# Reading a minibinder interface: an Rrf2 family regulator

The starting design is a 72-residue minibinder that lays its second and third helices against a largely helical surface of its target, a bacterial Rrf2 family transcriptional regulator. Every structure and outcome here comes from computation, not from experiment.

Target sequence: MSTVLKLSEAASIAFHAMLFVAENTDGPVSAKTIASALDVSEAHLAKVLQRLAGVGLLRSTRGPKGGFTLGKPAKKITLLDVYEAIEGALSSARCLFGTPICDRKQCIFGEILPEVSKRLREHMATKTLFQLAQ

Starting binder: ESEIMRKAREIAREYLKGVDVKSHVQNPGESFEFESRVVDVVVNELRKDFDLDSDDMFDIAELVTYLILAAA

Modelled complex:
Amino acid sequence: MSTVLKLSEAASIAFHAMLFVAENTDGPVSAKTIASALDVSEAHLAKVLQRLAGVGLLRSTRGPKGGFTLGKPAKKITLLDVYEAIEGALSSARCLFGTPICDRKQCIFGEILPEVSKRLREHMATKTLFQLAQ
Amino acid sequence: ESEIMRKAREIAREYLKGVDVKSHVQNPGESFEFESRVVDVVVNELRKDFDLDSDDMFDIAELVTYLILAAA
């Protein structure tokens, strides 16, 4: 399969969890509340939330009024930040087949993979949680 | 350290014994999937004897990350 974009269930949960937290500014949002809103198990969500907190996209606060808040302003959090926290660097695929064994100087598919990868990266790198939460 | 977290550490260490941890943490995506598998093992085993809440699950996930970093 092409490696233009890998989007796991974990990345999907991460995007929606981040958006949910960004939309709920009245204080920390509990893991239980997020899990209920997204209809996912608390165990799976906990690993996603832990990774997002570990990279500074979320802040965790413990106790009865604890939960999660954004780790930095929503205007400073891009879709790419969230994606890369879960999946790692967004790849720049140059071949549809993933392993270019073709020694051709010009790809038979033209420049479609580099063009799509560039446009996707540009979109994700500029679109913020603030823009999406409006 | 709570009894839950003490047992979580024991279960995680036993699971990681003999595992080539470094081969599973070559990039953030691979490390996330591997860490998630270890968390699943720990949580499933602990649930036999404990009722885990959200704070417990977050703490277990954090512990697993530290143990994997130490073993890599």
């Amino acid at each position: 399969m092409s490696t233009v974009l890998k989007l796991s269930e974990a990345a999907s949960i991460a995007f929606h969890a981040m958006l949910f937290v960004a939309e709920n500014t009245d204080g920390p949002v509990s893991a239980k509340t997020i899990a209920s809103a997204l209809d996912v198990s608390e165990a799976h969500l906990a690993k996603v939330l832990q990774r997002l907190a570990g990279v500074g996209l979320l802040r965790s606060t413990r106790g009865p009024k604890g939960g999660f808040t954004l780790g930095k302003p929503a205007k400073k959090i891009t879709l790419l930040d969230v994606y890369e926290a879960i999946e790692g660097a967004l790849s720049s695929a140059r071949c549809l087949f993933g392993t270019p064994i073709c020694d051709r100087k010009q790809c038979i598919f033209g420049e479609i993979l580099p063009e799509v990868s560039k446009r996707l990266r540009e979109h994700m790198a500029t679109k913020t949680l603030f823009q999406l939460a409006q | 350290e709570s009894e839950i977290m003490r047992k979580a550490r024991e279960i995680a260490r036993e699971y990681l014994k003999g595992v080539d941890v470094k081969s599973h943490v070559q990039n953030p995506g691979e490390s996330f999937e591997f860490e998630s598998r270890v968390v699943d093992v720990v949580v499933n085993e602990l649930r036999k004897d404990f009722d885990l809440d959200s704070d417990d699950m977050f703490d277990i996930a954090e512990l697993v990350t530290y143990l994997i970093l130490a073993a890599a």

On the binder's helix 2, F32 rests among target A10, K47, V48, R51 and I86, while E35 pairs with target K47 and R51. On helix 3, F58 lies against target Q50, A53, S60 and F68, and D59 pairs with target R62.

Substitutions are always in the binder. Each mutant is built on, and compared with, the baseline: the best design so far.

## 1. S36L

Binder S36, on helix 2, only grazes target K47. Is S36L predicted to strengthen the binder's hold?

Result: No, predicted binding gets weaker. The leucine packs against target H44 and K47, and binder D40 also reaches H44. However, binder P28 and S31 lose their hydrogen bonds to target R51, and binder E33 its salt bridge to target K6. These losses may outweigh the added packing.

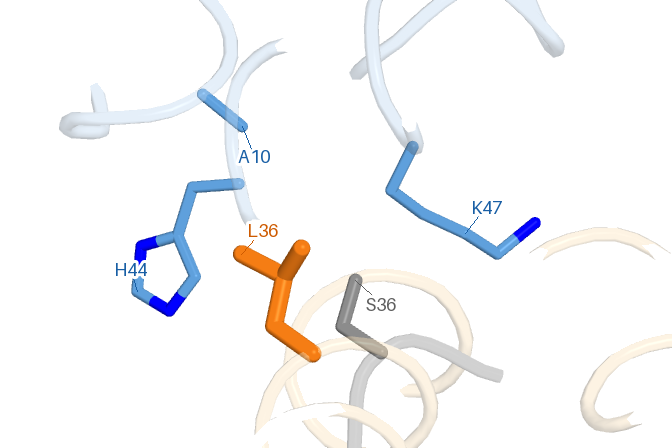
S36L with target A10, H44 and K47; close-ups show the old side chain in gray, the new one in orange and target residues in blue. Here and below, any dashes link polar atoms that lie close in one sampled model; the text counts only contacts that most of the models share.

## 2. F58S

Binder F58, on helix 3, sits against target Q50, A53, S60 and F68. Is F58S a gain-of-affinity substitution in the model?

Result: No, it reduces predicted affinity. Serine finds no lasting contact, the binder shifts, and its P28 and S31 lose their bonds to target R51. A small polar side chain probably cannot replace the broad nonpolar face of the ring.

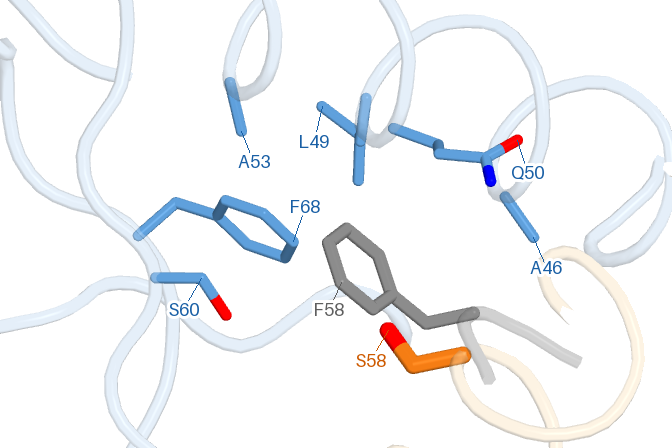
F58S with target A46, L49, Q50, A53, S60 and F68.

## 3. E62Q

Binder E62, on helix 3, just brushes target Q50. Does E62Q weaken predicted binding?

Result: No, it is predicted to strengthen it, and E62Q enters the baseline. The glutamine packs against target Q50. A neutral amide is cheaper to take out of water than a carboxylate, which may let it settle closer.

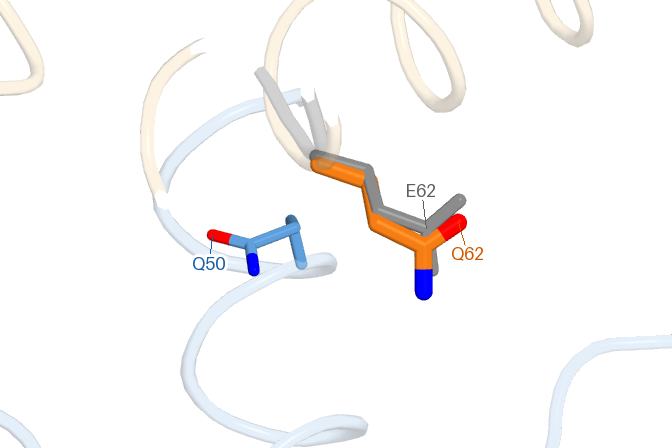
E62Q with target Q50.

## 4. S31H+F32L

On helix 2, binder S31 hydrogen-bonds to target R51, and F32 touches target A10, K47, V48, R51 and I86. Should S31H+F32L be considered a predicted gain-of-binding mutant?

Result: No, it loses a great deal of predicted binding. The histidine has no stable partner, and the leucine reaches only target K47 and R51. Some contacts form elsewhere and others break. A lost hydrogen bond and an underfilled pocket are both plausible causes, and this mutant cannot separate them.

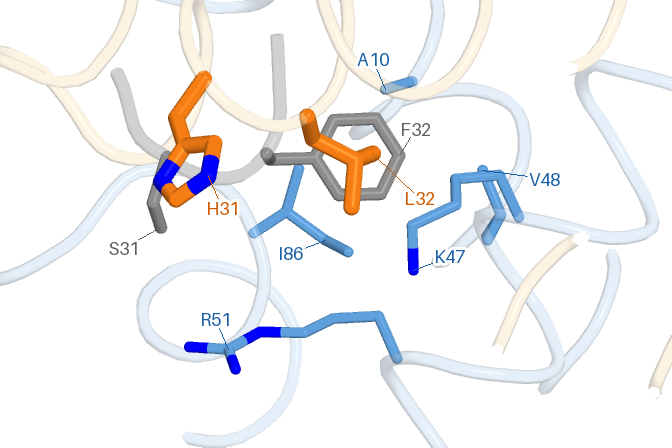
S31H+F32L with target A10, K47, V48, R51 and I86.

## 5. S31D+V39A+V43T

Along helix 2, binder S31 bonds to target R51, while binder V39 and V43 lightly touch target K47 and A43, respectively. Judge S31D+V39A+V43T: does predicted binding drop?

Result: Yes, it drops in the model. Binder D31 forms a salt bridge with target R51 and A39 packs against target K47, but T43 makes no lasting contact. Binder P28 lets go of target R51 and G88, and binder E35 stops packing against K47. The new charge pair apparently fails to offset these losses, though no single substitution can be blamed.

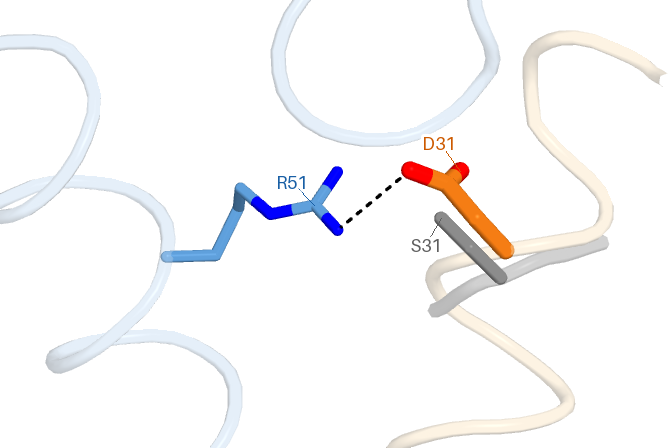
S31D with target R51.

## 6. G29A+F32K+Q62E

Binder G29 skims target I86, E87 and G88, F32 occupies its pocket beside target V48 and I86, and Q62 lies against target Q50. Does G29A+F32K+Q62E give better predicted affinity than the baseline?

Result: No, predicted affinity is far poorer, and no reliable bound arrangement emerges. Lysine would bring positive charge into a partly nonpolar pocket bordered by target K47 and R51, a likely problem. Q62E also undoes an earlier gain, and the role of G29A is unknown.

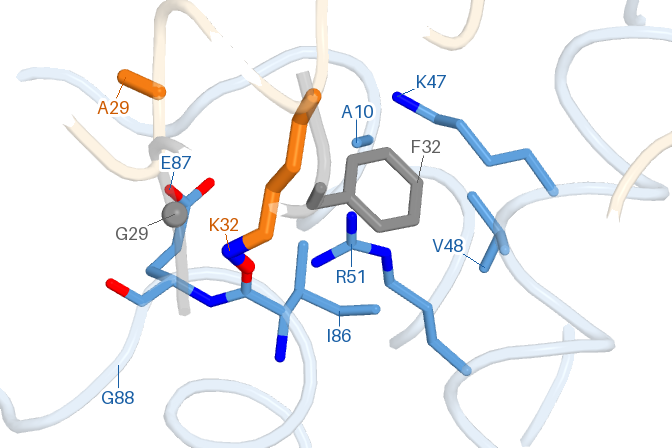
G29A+F32K with target A10, K47, V48, R51, I86, E87 and G88.

## 7. M57L

Binder M57, on helix 3, rests on target E42 and A43. Is M57L expected to strengthen the binder's hold?

Result: No, predicted binding gets much weaker, and the binder cannot be placed with confidence. That leaves no contacts to explain so large an effect from so conservative a substitution.

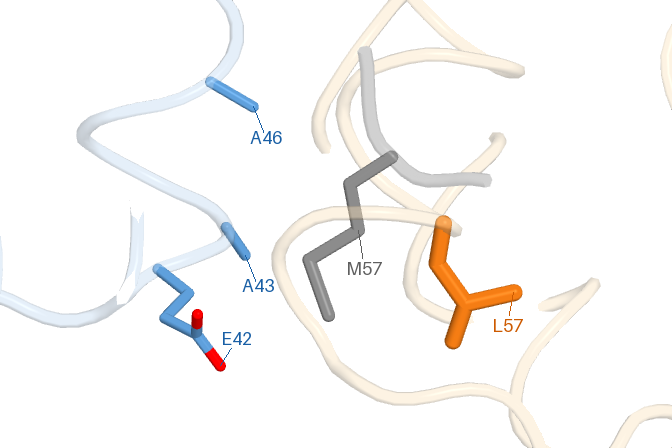
M57L, laid onto the earlier design's pose, with target E42, A43 and A46.

## 8. K22R+D40M+M57L

Binder K22, in a loop, and D40, on helix 2, have no consistent target contact, while M57 touches target E42 and A43. Is K22R+D40M+M57L a predicted gain-of-affinity combination?

Result: Yes, predicted affinity improves, and all three substitutions join the baseline. Binder R22 stays off the target, M40 packs against target A43, and L57 keeps the contacts methionine had. Extra nonpolar cover for A43 may help, but D40M is not tested alone. Since M57L fares so badly by itself, its effect seems to depend on the surrounding sequence.

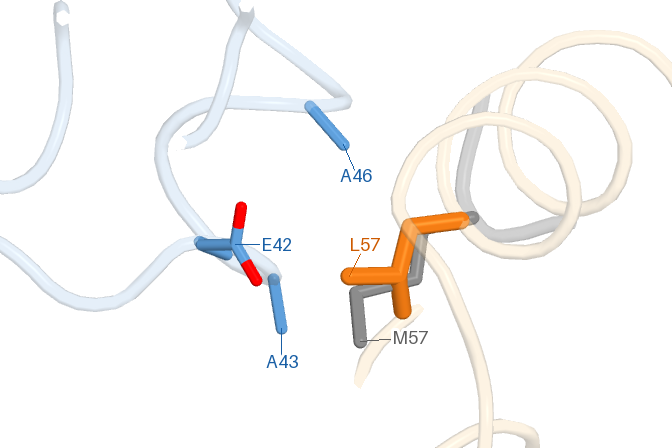
M57L with target E42, A43 and A46.

## 9. S36L+S54D

Binder S36 makes glancing contact with target K47, and binder S54, on helix 3, hydrogen-bonds to target E42. Does S36L+S54D weaken binding in the model?

Result: No, it strengthens predicted binding, and both substitutions are carried forward. The leucine packs against target H44 and K47. The aspartate nestles against target A31 and K32 and hydrogen-bonds to their backbone, whose NH groups are natural partners for a carboxylate. Binder V43 now packs on target A43, and binder R47 pairs with target E42.

Unlike in mutant 1, the hydrogen bonds to target R51 survive. Both the baseline and the accompanying substitution differ, so neither change can take sole credit.

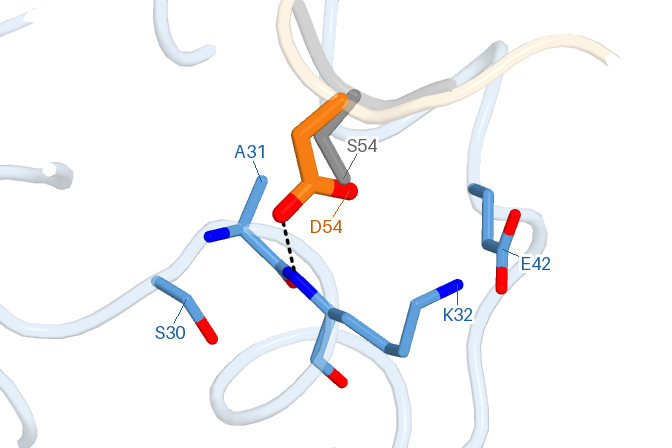
S54D with target S30, A31, K32 and E42.

## 10. A61N

Binder A61, on helix 3, tucks against target K47 and Q50. Should A61N be considered a gain-of-binding mutant in the model?

Result: No, predicted binding falls sharply. Asparagine touches the same two residues, and binder F32 and Q62 even gain contacts, while binder V43 and D54 lose packing against target A43 and K32. These modest changes do not explain the size of the drop. A larger, polar side chain may fit poorly in so close a space.

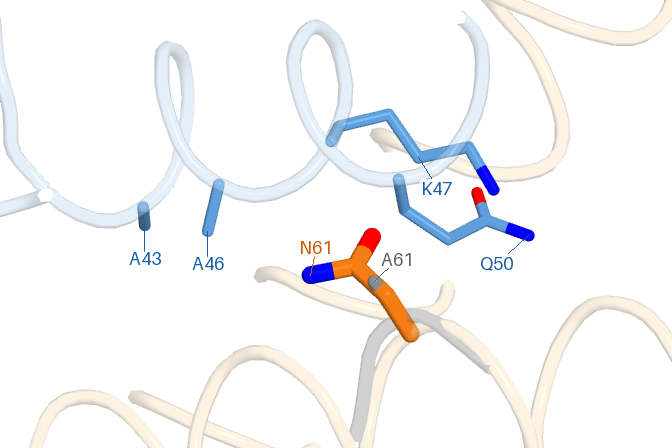
A61N with target A43, A46, K47 and Q50.

## 11. T65A

Binder T65, on helix 3, now hydrogen-bonds to both target K47 and Q50. Judge T65A: does modelled binding drop?

Result: No, predicted binding holds about steady, and the baseline keeps threonine. Alanine only grazes those residues. The lost hydrogen bonds may be worth little because water can take their place.

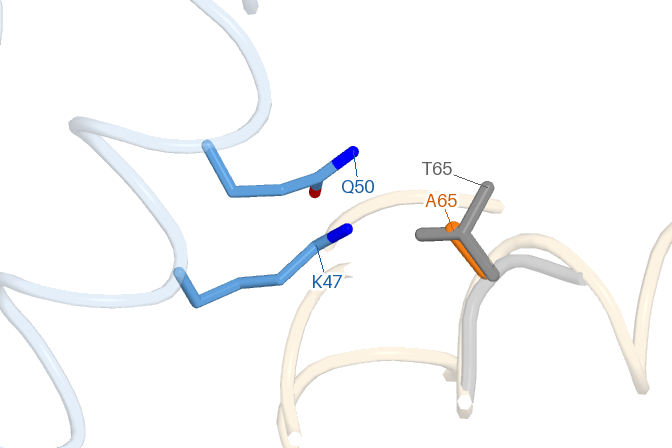
T65A with target K47 and Q50.

## 12. D59S

Binder D59, on helix 3, forms a salt bridge with target R62. Does D59S give better predicted affinity than the baseline?

Result: No, predicted affinity is about equal, so aspartate stays. Serine hydrogen-bonds to the same arginine, suggesting that a neutral polar partner can suffice here.

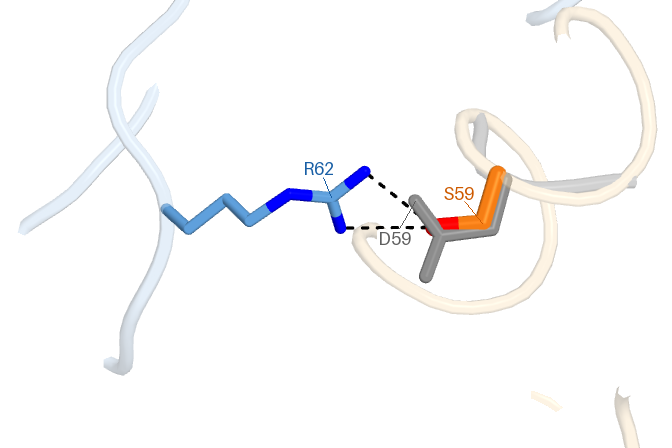
D59S with target R62.

## 13. E35F+D59E

Binder E35, on helix 2, packs against target K47 and forms salt bridges with K47 and R51. Binder D59 pairs with target R62. Is E35F+D59E predicted to strengthen the binder's hold?

Result: No, predicted binding gets far weaker, with no trustworthy placement of the binder. E35F is the likelier cause, since it removes the partner of two positive side chains while D59E preserves charge. Neither is tested alone, however.

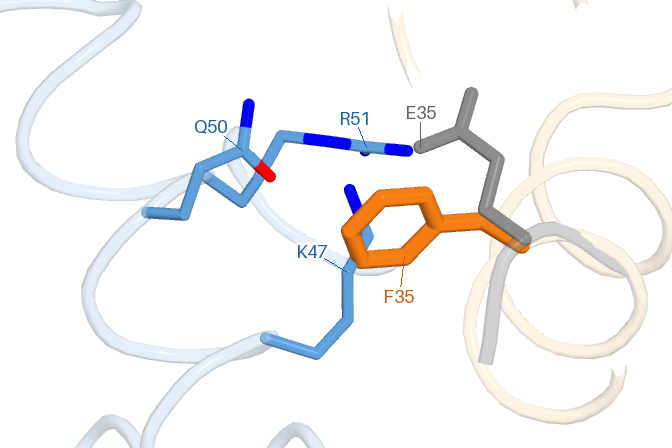
E35F, laid onto the earlier design's pose, with target K47, Q50 and R51.

## 14. F32W

Binder F32 is surrounded by target A10, K47, V48, R51 and I86. Is F32W a predicted gain-of-affinity substitution?

Result: No, it reduces computed affinity. Tryptophan keeps all those neighbours and adds a hydrogen bond to target H44. Yet binder P28 and S31 lose their bonds to target R51, and binder T65 its bond to target K47. The larger ring may nudge the surrounding interface out of alignment.

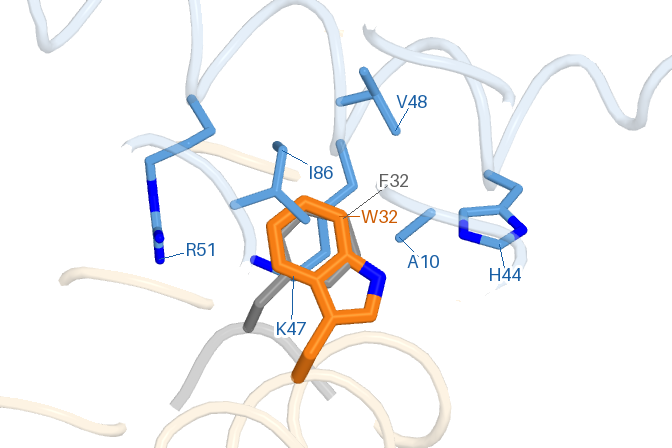
F32W with target A10, H44, K47, V48, R51 and I86.

## 15. E35R+T65E

Binder E35 pairs with target K47 and R51, and binder T65 hydrogen-bonds to target K47 and Q50. Does E35R+T65E weaken predicted binding?

Result: Yes, by a large margin in the model. Binder E65 takes over the salt bridges to target K47 and R51, but binder R35 puts positive charge beside both. Binder P28 and S31 lose their bonds to R51, and binder D54 comes near the like-charged target E42. Repulsion at position 35 is a plausible cause, and an acid at 65 does not appear to compensate.

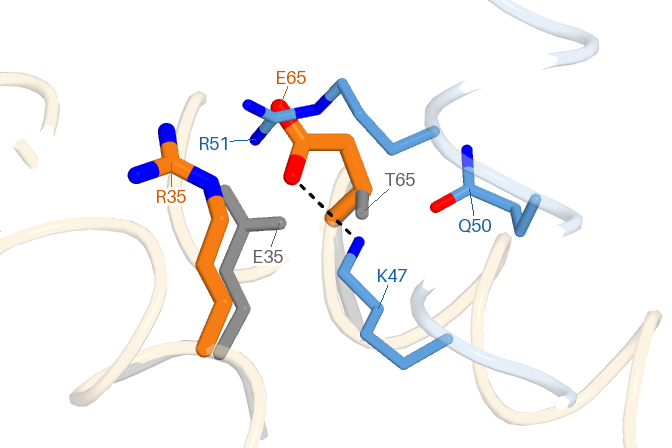
E35R+T65E with target K47, Q50 and R51.

## 16. L36Y

Binder L36 lies against target H44 and K47. Should L36Y be considered a predicted gain-of-binding mutant?

Result: No, it is roughly neutral for predicted binding, and leucine stays. Tyrosine covers the same residues, although binder V43 loses its packing on target A43 and binder R47 its salt bridge to target E42. The position seems to have room for a ring, with no net benefit.

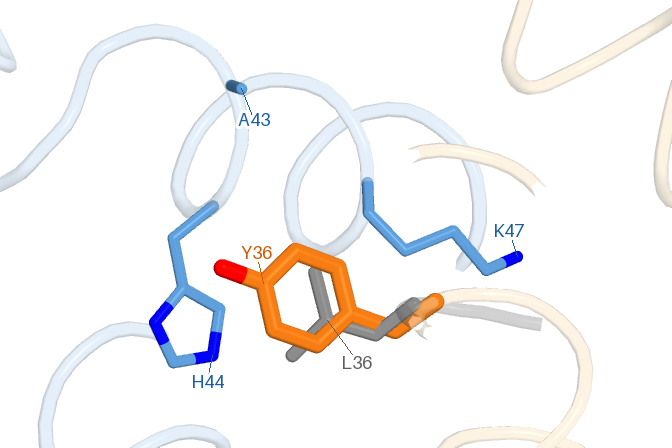
L36Y with target A43, H44 and K47.

## 17. D59R

Binder D59 is salt-bridged to target R62. Judge D59R: does computed binding drop?

Result: Yes, predicted binding drops, and the baseline stands. The new arginine packs against target R62, bringing two positive charges together. Since serine is tolerated here, repulsion probably matters more than the missing salt bridge.

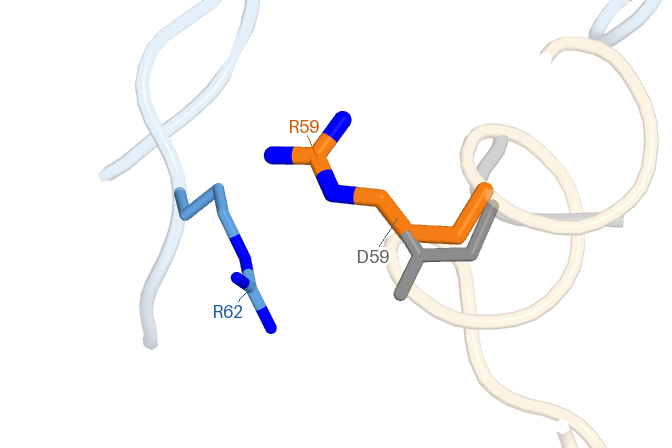
D59R with target R62.

## The final design

The best design is mutant 9, which carries K22R+S36L+D40M+S54D+M57L+E62Q relative to the start. It is predicted to bind far better than the starting design, and its interface is modelled with confidence.

Final binder: ESEIMRKAREIAREYLKGVDVRSHVQNPGESFEFELRVVMVVVNELRKDFDLDDDDLFDIAQLVTYLILAAA

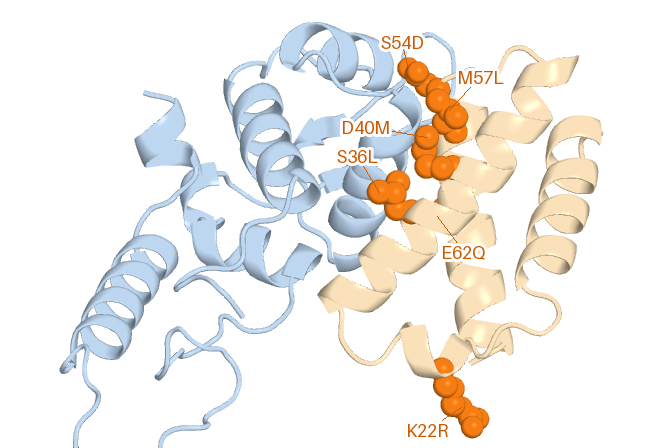
The whole final complex, with the target in pale blue, the binder in pale orange and side chains that differ from the start as orange spheres.

## What this target wants

The predictions favor two phenylalanine anchors: binder F32 in the pocket of target A10, K47, V48, R51 and I86, and binder F58 against target Q50, A53, S60 and F68. Every mutant that replaces either fares worse, including one with a larger ring at 32.

They also favor an acid at binder position 35, facing target K47 and R51, though that evidence comes from double mutants. The hydrogen bonds from binder S31 and the P28 backbone to target R51 look worth protecting, as many weaker mutants lose them. Near target Q50, a small alanine at binder 61 and a neutral glutamine at 62 do best among the residues tried.

Nonpolar side chains at binder 36, 40 and 57 cover target E42, A43, H44 and K47, and an aspartate at 54 meets the backbone of target A31 and K32. These are favored only in the combinations tested. There is more freedom at binder 59 (aspartate or serine), 65 (threonine or alanine) and 36 (leucine or tyrosine).

The predictions argue against placing positive charge opposite target K47, R51 or R62, resizing the anchors, putting a larger polar residue at binder 61, and adding a contact at the cost of the bonds around target R51.